The target is an anti-sigma factor antagonist from Streptomyces.

Target sequence: MLEDHAEFGLRAEVRQERLVVAFWGELDILADEVLAAPLTRLARENHRDLVLDLRAVSFLDCGGLTLLCRARDGAQQRQVGVVLVVDNPFFRKILRLAGLADTFEITGDLESALTAGAEGSPV

Starting minibinder sequence: MTKEERMRLNIAYEAREAEKRLAEMREQGKPKEHIEELERALEETKAIKTLEQYLETRKGIGVVLAKYLFGGV

Folding the sequences together gives this model.
Amino acid sequence: MLEDHAEFGLRAEVRQERLVVAFWGELDILADEVLAAPLTRLARENHRDLVLDLRAVSFLDCGGLTLLCRARDGAQQRQVGVVLVVDNPFFRKILRLAGLADTFEITGDLESALTAGAEGSPV
Amino acid sequence: MTKEERMRLNIAYEAREAEKRLAEMREQGKPKEHIEELERALEETKAIKTLEQYLETRKGIGVVLAKYLFGGV
């Protein structure tokens, strides 16, 4: 599924038994207002562990954090896991200071998020 | 929507949420230092007039707003 808007969007696809939702652009309150419904629909229909990929996000503020929390809450309701892919140090800092770093598992790259449960053993 | 109109939407949202959180914090008896920190961030948010000011605040007061609106402080 694709939500492509002028200043932001998301793309969702199943990869390796996970639902990968890749966001792009400026995630603020406008993005939350526009993307909340499609994200909630995805979460309601989803039975897979969720990966939220933020590597193409250029701006993240309180509105964007609200959007991410919607996805997390949906995953918790479905009793599935949620992993964030965040490679931007400033976004990691915002998540930490907002007290959200403990409510998500955070990886620096998509491949780590896709292989976390699958590889299982220490290597 | 222009970038300035979008900015004003975000500022209004943040101000509204900060005021709600302040009311909660006062009712809960949160430390005065924390209440004052959020009050200052709210006042600075309301004072933003230009897009340049707005973008600069995302590295400072935007972090404070995120701390109190989402954190368990």
């Amino acid at each position: 599924m694709l939500e492509d808007h002028a200043e932001f969007g998301l793309r969702a696809e199943v990869r390796q038994e996970r639902l990968v939702v890749a966001f792009w652009g400026e995630l603020d309150i406008l993005a939350d207002e526009v993307l909340a419904a499609p994200l909630t629909r995805l979460a309601r229909e989803n039975h897979r562990d969720l990966v939220l990929d933020l590597r193409a996000v250029s701006f993240l503020d309180c509105g964007g954090l609200t959007l991410l929390c919607r996805a997390r809450d949906g995953a918790q309701q479905r009793q599935v896991g949620v992993v964030l892919v965040v490679d931007n140090p400033f976004f990691r800092k915002i998540l930490r200071l907002a007290g959200l770093a403990d409510t998500f598992e955070i990886t620096g790259d998509l491949e780590s998020a896709l292989t976390a449960g699958a590889e299982g053993s220490p290597v | 929507m222009t970038k300035e109109e979008r900015m004003r939407l975000n500022i209004a949202y943040e101000a509204r949420e900060a005021e709600k959180r302040l009311a909660e914090m006062r009712e809960q008896g949160k430390p005065k230092e924390h209440i004052e920190e959020l009050e200052r961030a709210l006042e600075e948010t309301k004072a933003i007039k230009t897009l340049e000011q707005y973008l600069e605040t995302r590295k400072g007061i935007g972090v404070v707003l995120a701390k109190y609106l989402f954190g368990g402080v």

All structures and effects described here came from computation, and none was measured in an experiment.

The first candidate was p.Arg6Met + p.Leu9Ala, both in the binder's first helix. Arg6 had formed salt bridges with target Glu26 and Asp28, hydrogen-bonded to the Glu26 backbone and rested against Glu7, Phe8 and Leu30, while Leu9 only grazed target Ile29. Predicted binding was far weaker, and the complex could not be modelled reliably. Methionine cannot pair with acidic side chains, so losing the arginine was the likelier cause, although the mutations were not separated.

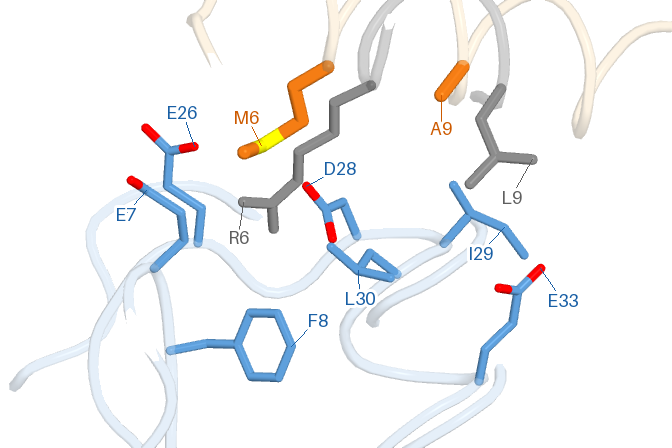
The p.Arg6Met + p.Leu9Ala mutations near target Glu26, Asp28, Ile29 and Leu30, with old side chains in gray, new ones in orange and target residues in blue. Here and below, any dashes link polar atoms that lie close in one sampled model; a bond that most other predictions lack is treated as absent in the text.

In the third helix, p.Leu65Met + p.Ala66Gly + p.Phe70Met changed two light contacts and an extensive one. Binder Leu65 had brushed target Cys62, Ala66 lay loosely by target Cys62, Leu65, Ile94 and Ala98, and Phe70 nestled among target Cys62, Leu65, Thr66, Cys69 and Leu100. The combination was predicted to impair binding severely, leaving no trustworthy arrangement of the chains. Glycine may have loosened the helix, or flexible methionine may have filled the ring's place poorly.

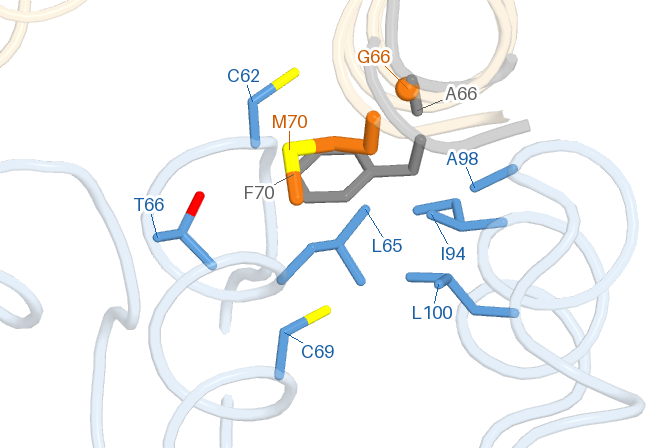
The p.Phe70Met and p.Ala66Gly mutations beside target Cys62, Leu65, Thr66, Cys69 and Ile94.

Next, p.Glu56Ala removed a third-helix charge that had no lasting contact with the target. Predicted affinity was essentially unchanged. Alanine made no steady contact either, as suited a position outside the interface, and the starting design remained the incumbent, the best so far.

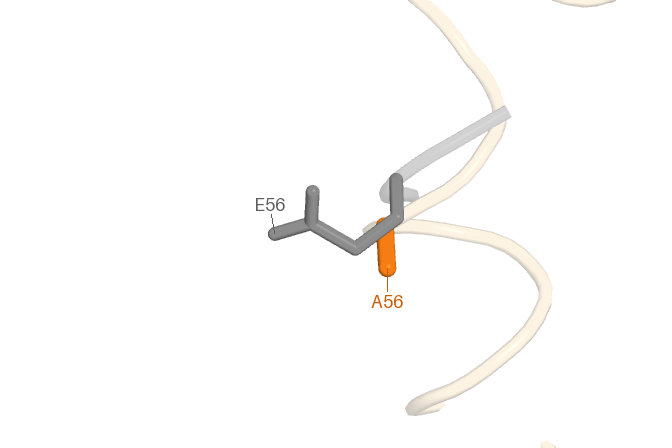
The p.Glu56Ala mutation, with no target residue near enough to be drawn.

The candidate p.Asn10Ser + p.Phe70Leu shrank a side chain on each contacting helix. Asn10 had hydrogen-bonded to target Asp28 and the Ile29 backbone, and Phe70 occupied the patch around target Leu65 and Cys69. The pair was predicted to improve binding and became the incumbent. Ser10 only skimmed target Asp28, Ile29 and Asp61, Leu70 retained target Leu65, Thr66 and Leu100, and binder Met1 reached target Leu30. These mostly thinner contacts did not explain the gain.

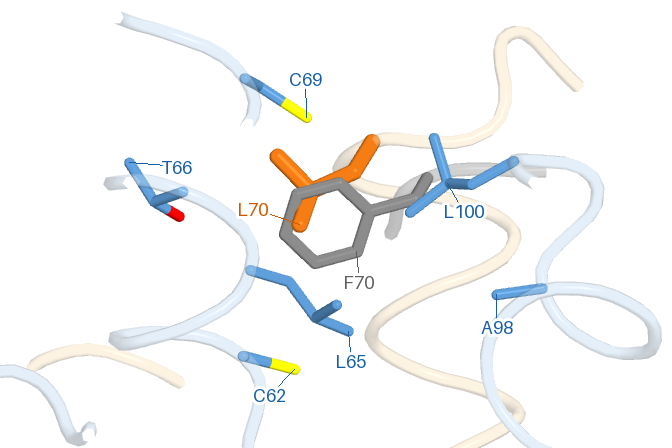
The p.Phe70Leu mutation among target Cys62, Leu65, Thr66, Cys69 and Leu100.

On that background came p.Tyr54Ser + p.Val63Met + p.Leu65Val. Tyr54 had leaned on target Phe59 and hydrogen-bonded to Asp61, Val63 met target Leu97, and binder Leu65 lightly touched target Cys62. This candidate was expected to be a weaker binder. Met63 spread across target Asp61, Leu65, Ile94 and Leu97, and Ala66 settled against target Cys62, but Ser54 and Val65 had no stable partners. The added packing apparently failed to repay the losses, perhaps chiefly that of the tyrosine.

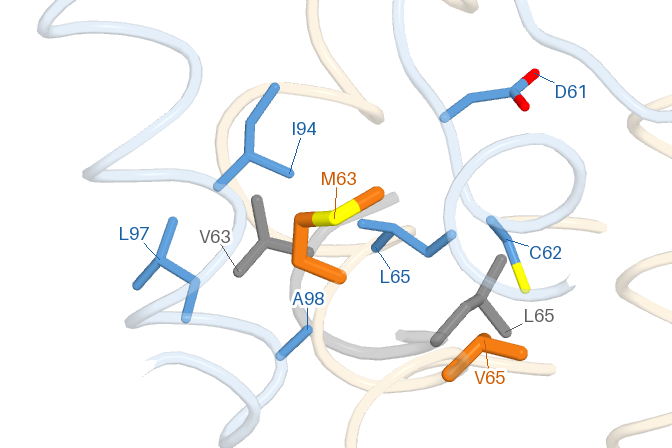
The p.Val63Met and p.Leu65Val mutations near target Asp61, Cys62, Leu65, Ile94 and Leu97.

The single mutation p.Tyr13Asn replaced a first-helix ring that lay against target Ile29 and Cys62 and hydrogen-bonded to Thr66. Predicted affinity decreased sharply. Asn13 kept only the Ile29 contact, suggesting that a short polar side chain could not span the gap between that loop-adjacent residue and the target helix bearing Cys62.

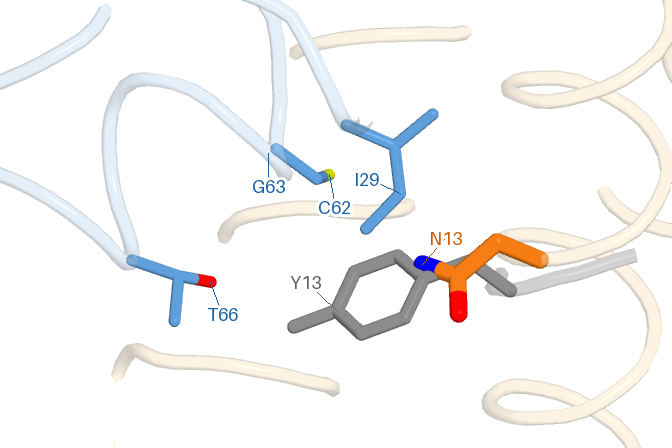
The p.Tyr13Asn mutation beside target Ile29, Cys62, Gly63 and Thr66.

Binder Glu14 sat near the like charge of target Asp61, and p.Glu14Lys reversed its sign. The change was predicted to impair binding greatly, and no dependable model of the complex emerged. Simple electrostatics would have suggested the opposite, and the contacts offered no explanation. An apparent repulsion in a model is therefore not always a defect.

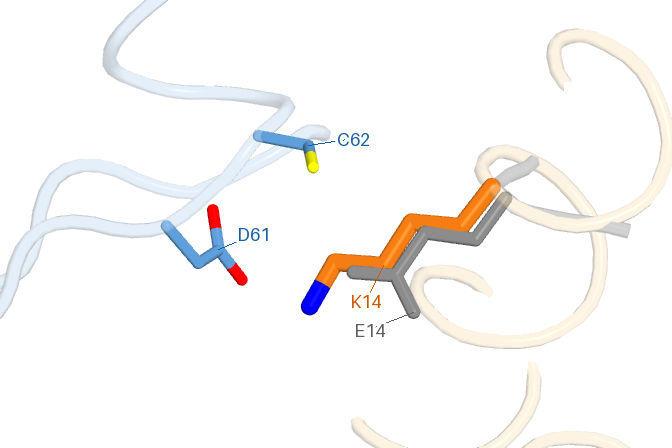
The p.Glu14Lys mutation, laid onto the earlier design's pose, near target Asp61 and Cys62.

With p.Glu14Asp + p.Tyr54Trp, the acid near target Asp61 was shortened, and the tyrosine that met target Phe59 and hydrogen-bonded to Asp61 was enlarged. Predicted binding was much weaker. Asp14 just reached target Cys62, and Trp54 stayed on Phe59 without the hydrogen bond. Binder Tyr13 also lost target Cys62 and Thr66, and Met1 lost Leu30, so one or both mutations may have disturbed the seating of the first helix.

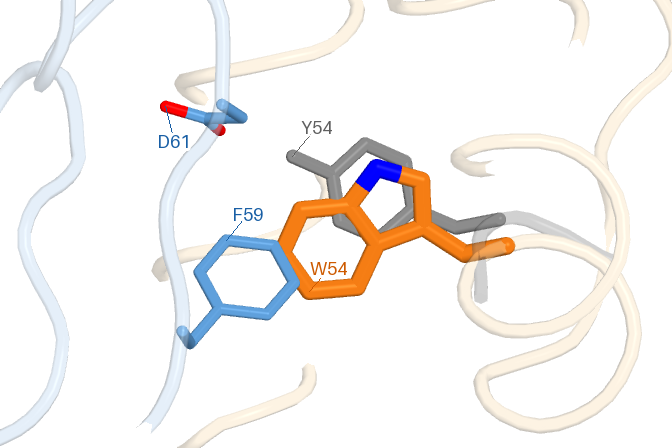
The p.Tyr54Trp mutation beside target Phe59 and Asp61.

The candidate p.Leu9Lys + p.Ser10Asn + p.Gly62Leu altered three positions with only faint contacts: Leu9 with target Ile29, Ser10 with target Asp28, Ile29 and Asp61, and Gly62 with target Cys62. Predicted affinity increased, and this became the incumbent. Lys9 lay along target Ile29 and Leu30 and formed a salt bridge with Glu33, while the restored Asn10 hydrogen-bonded to Asp28. Leu62 reached target Asp61, Phe90 and Ile94, and binder Val63 gained Phe90, although Tyr13 lost Cys62 and Tyr54 its bond to Asp61. Covering hydrophobic surface with a helix-friendly leucine plausibly helped, but no single mutation could be credited.

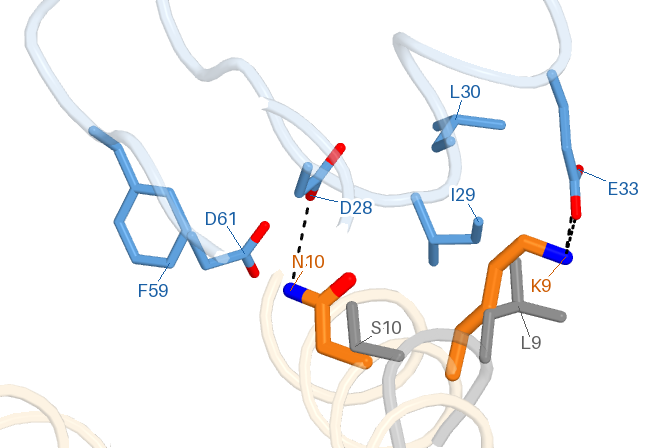
The p.Ser10Asn and p.Leu9Lys mutations near target Asp28, Ile29, Leu30 and Glu33.

Then came p.Tyr13Arg + p.Glu14Arg + p.Leu62Gln. In the incumbent, Tyr13 rested on target Ile29, Glu14 was near Asp61, and Leu62 covered Asp61, Phe90 and Ile94. The result was expected to be a far weaker binder. The binder shifted, with Arg13 pairing with target Asp28, Arg14 with Glu26 and Asp28, and Gln62 hydrogen-bonding to the Leu60 backbone. Binder Arg6 lost its salt bridges to Glu26 and Asp28, so the new arginines seemed to displace an existing interaction rather than add to it.

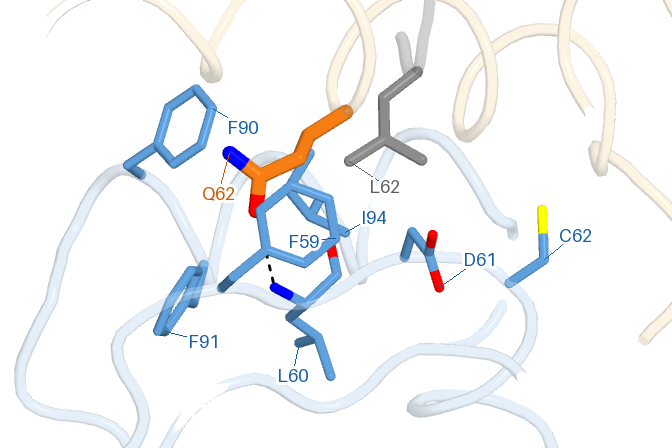
The p.Leu62Gln mutation near target Phe59, Leu60, Asp61, Phe90 and Ile94.

In p.Tyr13Met, the ring resting on target Ile29 gave way to a flexible hydrophobic chain. Predicted affinity fell steeply. Met13 still touched Ile29, but binder Lys9 lost its packing with target Ile29 and Leu30, and Val63 lost Phe90. Together with the asparagine result, this suggested that position 13 needed the breadth and rigidity of a ring, and that hydrophobicity alone was insufficient.

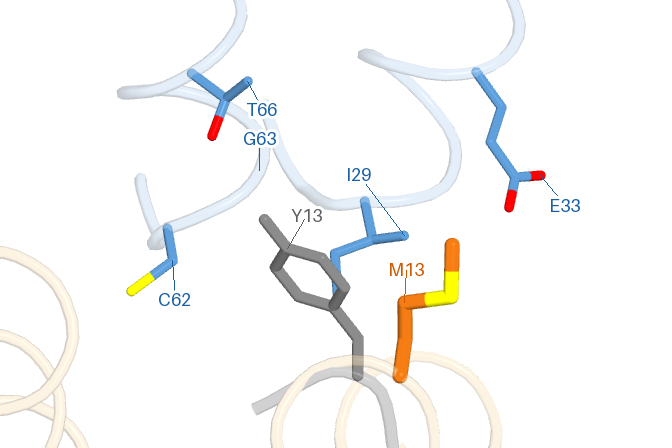
The p.Tyr13Met mutation beside target Ile29, Cys62, Gly63 and Thr66.

Binder Leu65, which only brushed target Cys62, was enlarged by p.Leu65Trp. This was predicted to impair binding heavily. Trp65 made fuller contact with Cys62, and binder Ala66 gained target Leu97, while Arg6 lost a salt bridge to Glu7 and Lys9 lost Leu30. The bulky ring may have nudged the binder out of position, though these mixed changes hardly accounted for so large an effect.

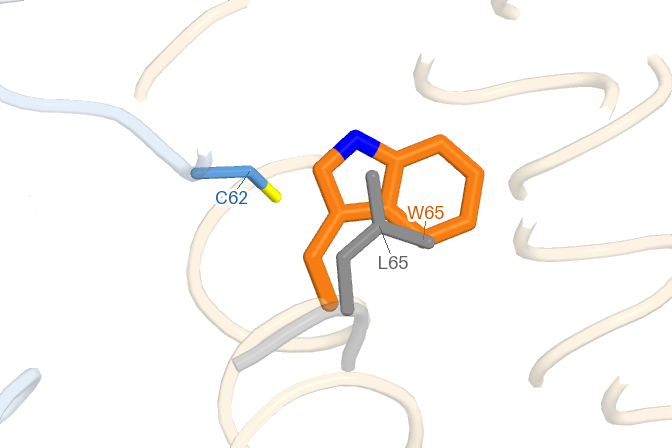
The p.Leu65Trp mutation next to target Cys62.

Three rings entered with p.Arg6His + p.Lys9Phe + p.Ala66Tyr. Arg6 had paired with target Glu7, Glu26 and Asp28, Lys9 with Glu33, and Ala66 sat lightly by target Cys62, Leu65, Ile94, Leu97 and Ala98. Predicted binding was drastically weaker, with no credible placement of the binder. Histidine is shorter than arginine and mostly uncharged, and tyrosine may have been too large for the alanine's space; either could have contributed.

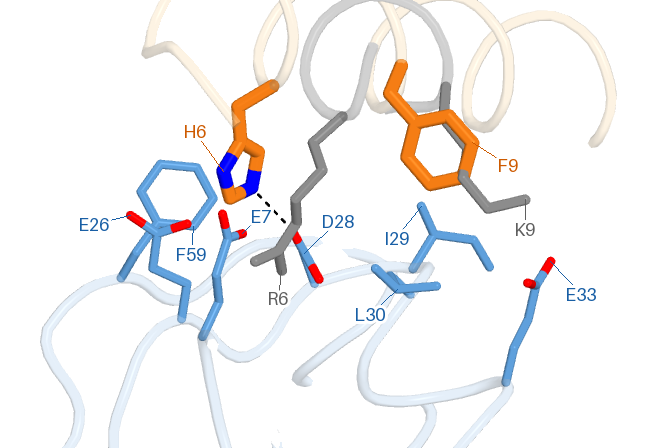
The p.Arg6His and p.Lys9Phe mutations near target Glu7, Glu26, Asp28, Ile29 and Glu33.

The mutation p.Leu62Phe enlarged the binder side chain lying against target Asp61, Phe90 and Ile94. The candidate was expected to be a much weaker binder. Phe62 touched target Leu60, Asp61, Cys62, Leu65 and Ile94 but left Phe90, while binder Leu70 lost Ala98 and Lys9 lost Leu30. The ring probably fitted this surface less well than a branched chain, despite reaching more neighbours.

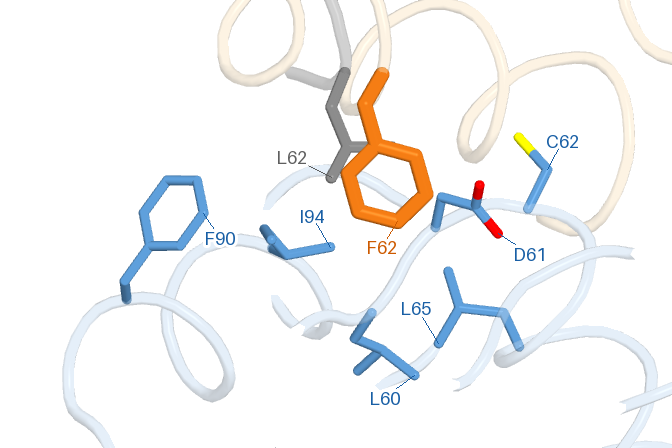
The p.Leu62Phe mutation among target Leu60, Asp61, Cys62, Leu65, Phe90 and Ile94.

With p.Lys9Asp, the charge was reversed on a residue that had lain along target Ile29 and Leu30 and paired with Glu33. Predicted binding was stronger, and the mutation was carried forward. Asp9 scarcely touched Ile29, but binder Tyr13 and Glu14 both now pressed against target Cys62. The shorter side chain may have let the first helix settle closer there, and the salt bridge to Glu33 was evidently dispensable.

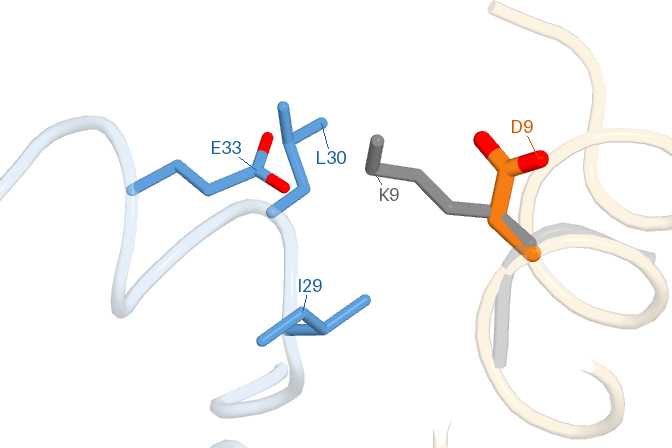
The p.Lys9Asp mutation near target Ile29, Leu30 and Glu33.

The new incumbent received p.Asp9Asn + p.Tyr13Asn + p.Ala66Met. Asp9 had grazed target Ile29, Tyr13 covered Ile29, Cys62 and Gly63 and hydrogen-bonded to Thr66, and Ala66 lay lightly by the patch around target Ile94. Predicted affinity dropped markedly. Asn9 remained peripheral and Met66 met target Asp61, Cys62, Leu65 and Ile94, but Asn13 again held only Ile29, and binder Glu14 and Leu65 lost target Cys62. Removing the ring, already costly alone, was the leading suspect.

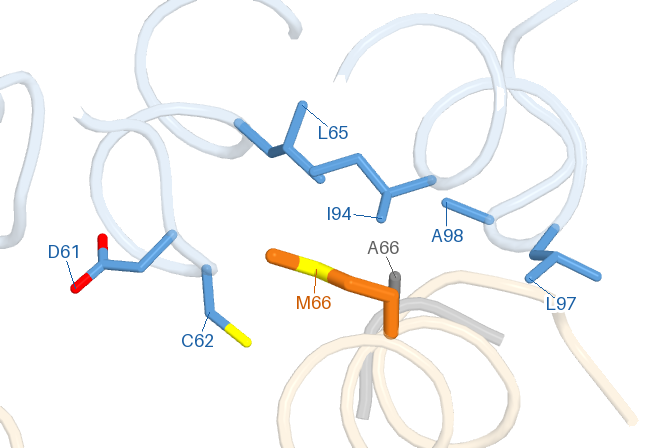
The p.Ala66Met mutation among target Asp61, Cys62, Leu65, Ile94 and Leu97.

In p.Glu14Thr + p.Leu62Phe, the replaced glutamate had touched target Cys62 near Asp61, and the leucine had met Asp61, Phe90 and Ile94. The pair was predicted to impair binding substantially. Thr14 found no steady partner, Phe62 repeated its earlier contacts, and binder Tyr13 lost target Cys62 and Thr66. Binder Arg58 also replaced Arg6 as the salt-bridge partner of target Glu26. Since Phe62 had been unfavourable alone, the threonine's share was unclear.

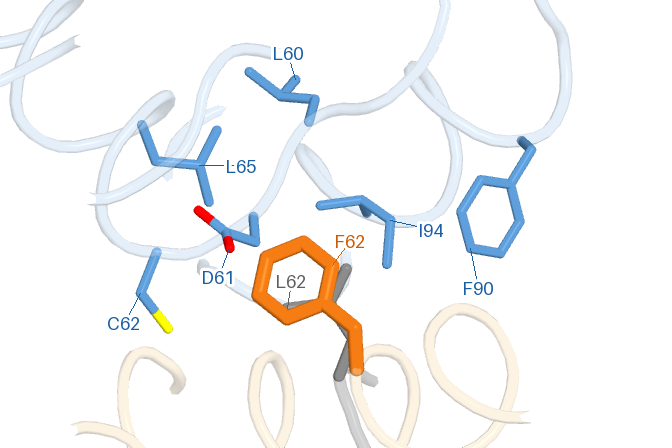
The p.Leu62Phe mutation, here in the Thr14 candidate, near target Leu60, Asp61, Cys62, Phe90 and Ile94.

The mutation p.Leu70Phe restored the starting residue where leucine was touching target Leu65 and Ala98. It was predicted to improve binding and became the incumbent. Phe70 kept those partners and added target Cys62, Thr66 and Cys69, probably filling the patch more completely. Leucine had arrived together with p.Asn10Ser, so that earlier gain had never shown it to be the better residue.

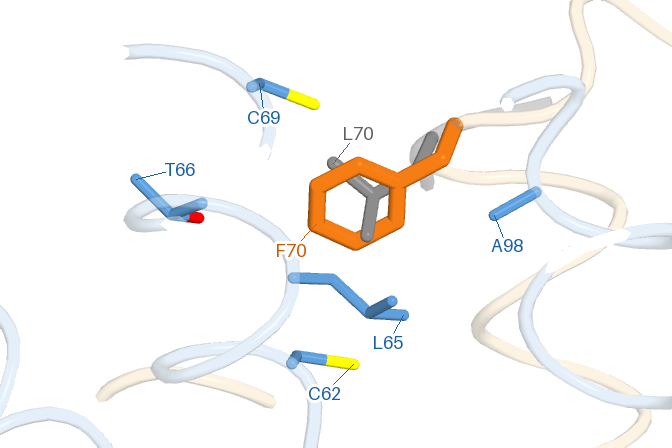
The p.Leu70Phe mutation among target Cys62, Leu65, Thr66, Cys69 and Ala98.

The mutation p.Tyr13Phe removed the hydroxyl from the ring that covered target Ile29, Cys62 and Gly63 and hydrogen-bonded to Thr66. Predicted binding stayed about level, and the incumbent was kept. Phe13 preserved the packing without the hydrogen bond, and binder Lys3 gained a salt bridge with target Glu26. The ring thus appeared to matter far more than its hydroxyl.

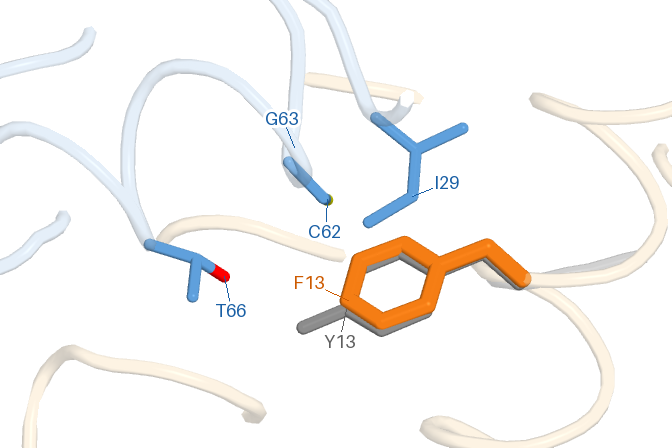
The p.Tyr13Phe mutation beside target Ile29, Cys62, Gly63 and Thr66.

The best design overall was the p.Leu70Phe candidate, which had a confidently modelled interface and was expected to be a far stronger binder than the start. Because positions 10 and 70 had reverted, its net change was only p.Leu9Asp + p.Gly62Leu.

Final sequence: MTKEERMRDNIAYEAREAEKRLAEMREQGKPKEHIEELERALEETKAIKTLEQYLETRKGILVVLAKYLFGGV

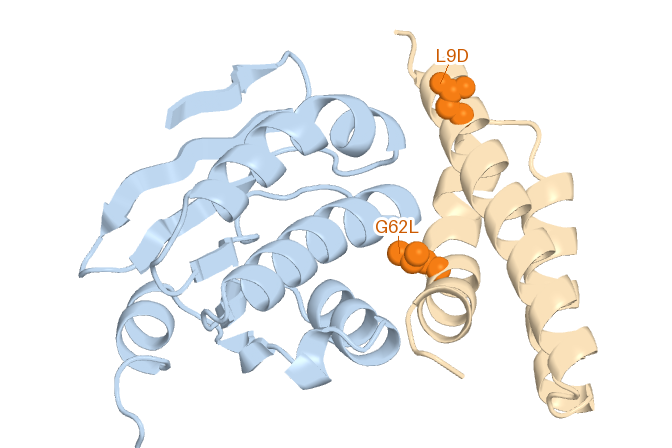
The final complex, with the target in pale blue, the binder in pale orange and side chains that differ from the start as orange spheres.

On the binder's first helix, the predictions favored an aromatic ring at position 13, tyrosine or phenylalanine, across target Ile29, Cys62 and Gly63. They also favored keeping Arg6 against the target's acidic Glu7, Glu26 and Asp28, although it was never changed alone. Asn10 supplied hydrogen bonds to target Asp28 and Asp61, and Glu14 was best left in place, bonded to the Cys62 backbone despite nearby Asp61. At position 9, aspartate was preferred to lysine.

On the third helix, the predictions favored hydrophobic side chains of matched size: Leu62 against target Asp61 and Ile94, and Phe70 among target Cys62, Leu65, Thr66, Cys69 and Ala98. Binder Tyr54 and Arg58 on target Phe59, Lys59 and Val63 by Phe90, and Ala66 on Ile94 completed the interface, though none was tested alone. The changes to avoid were loss of the ring at 13, lysine at 14, phenylalanine at 62 and tryptophan at 65. Extra contacts and salt bridges did not reliably raise predicted affinity, especially when established ones were lost in exchange.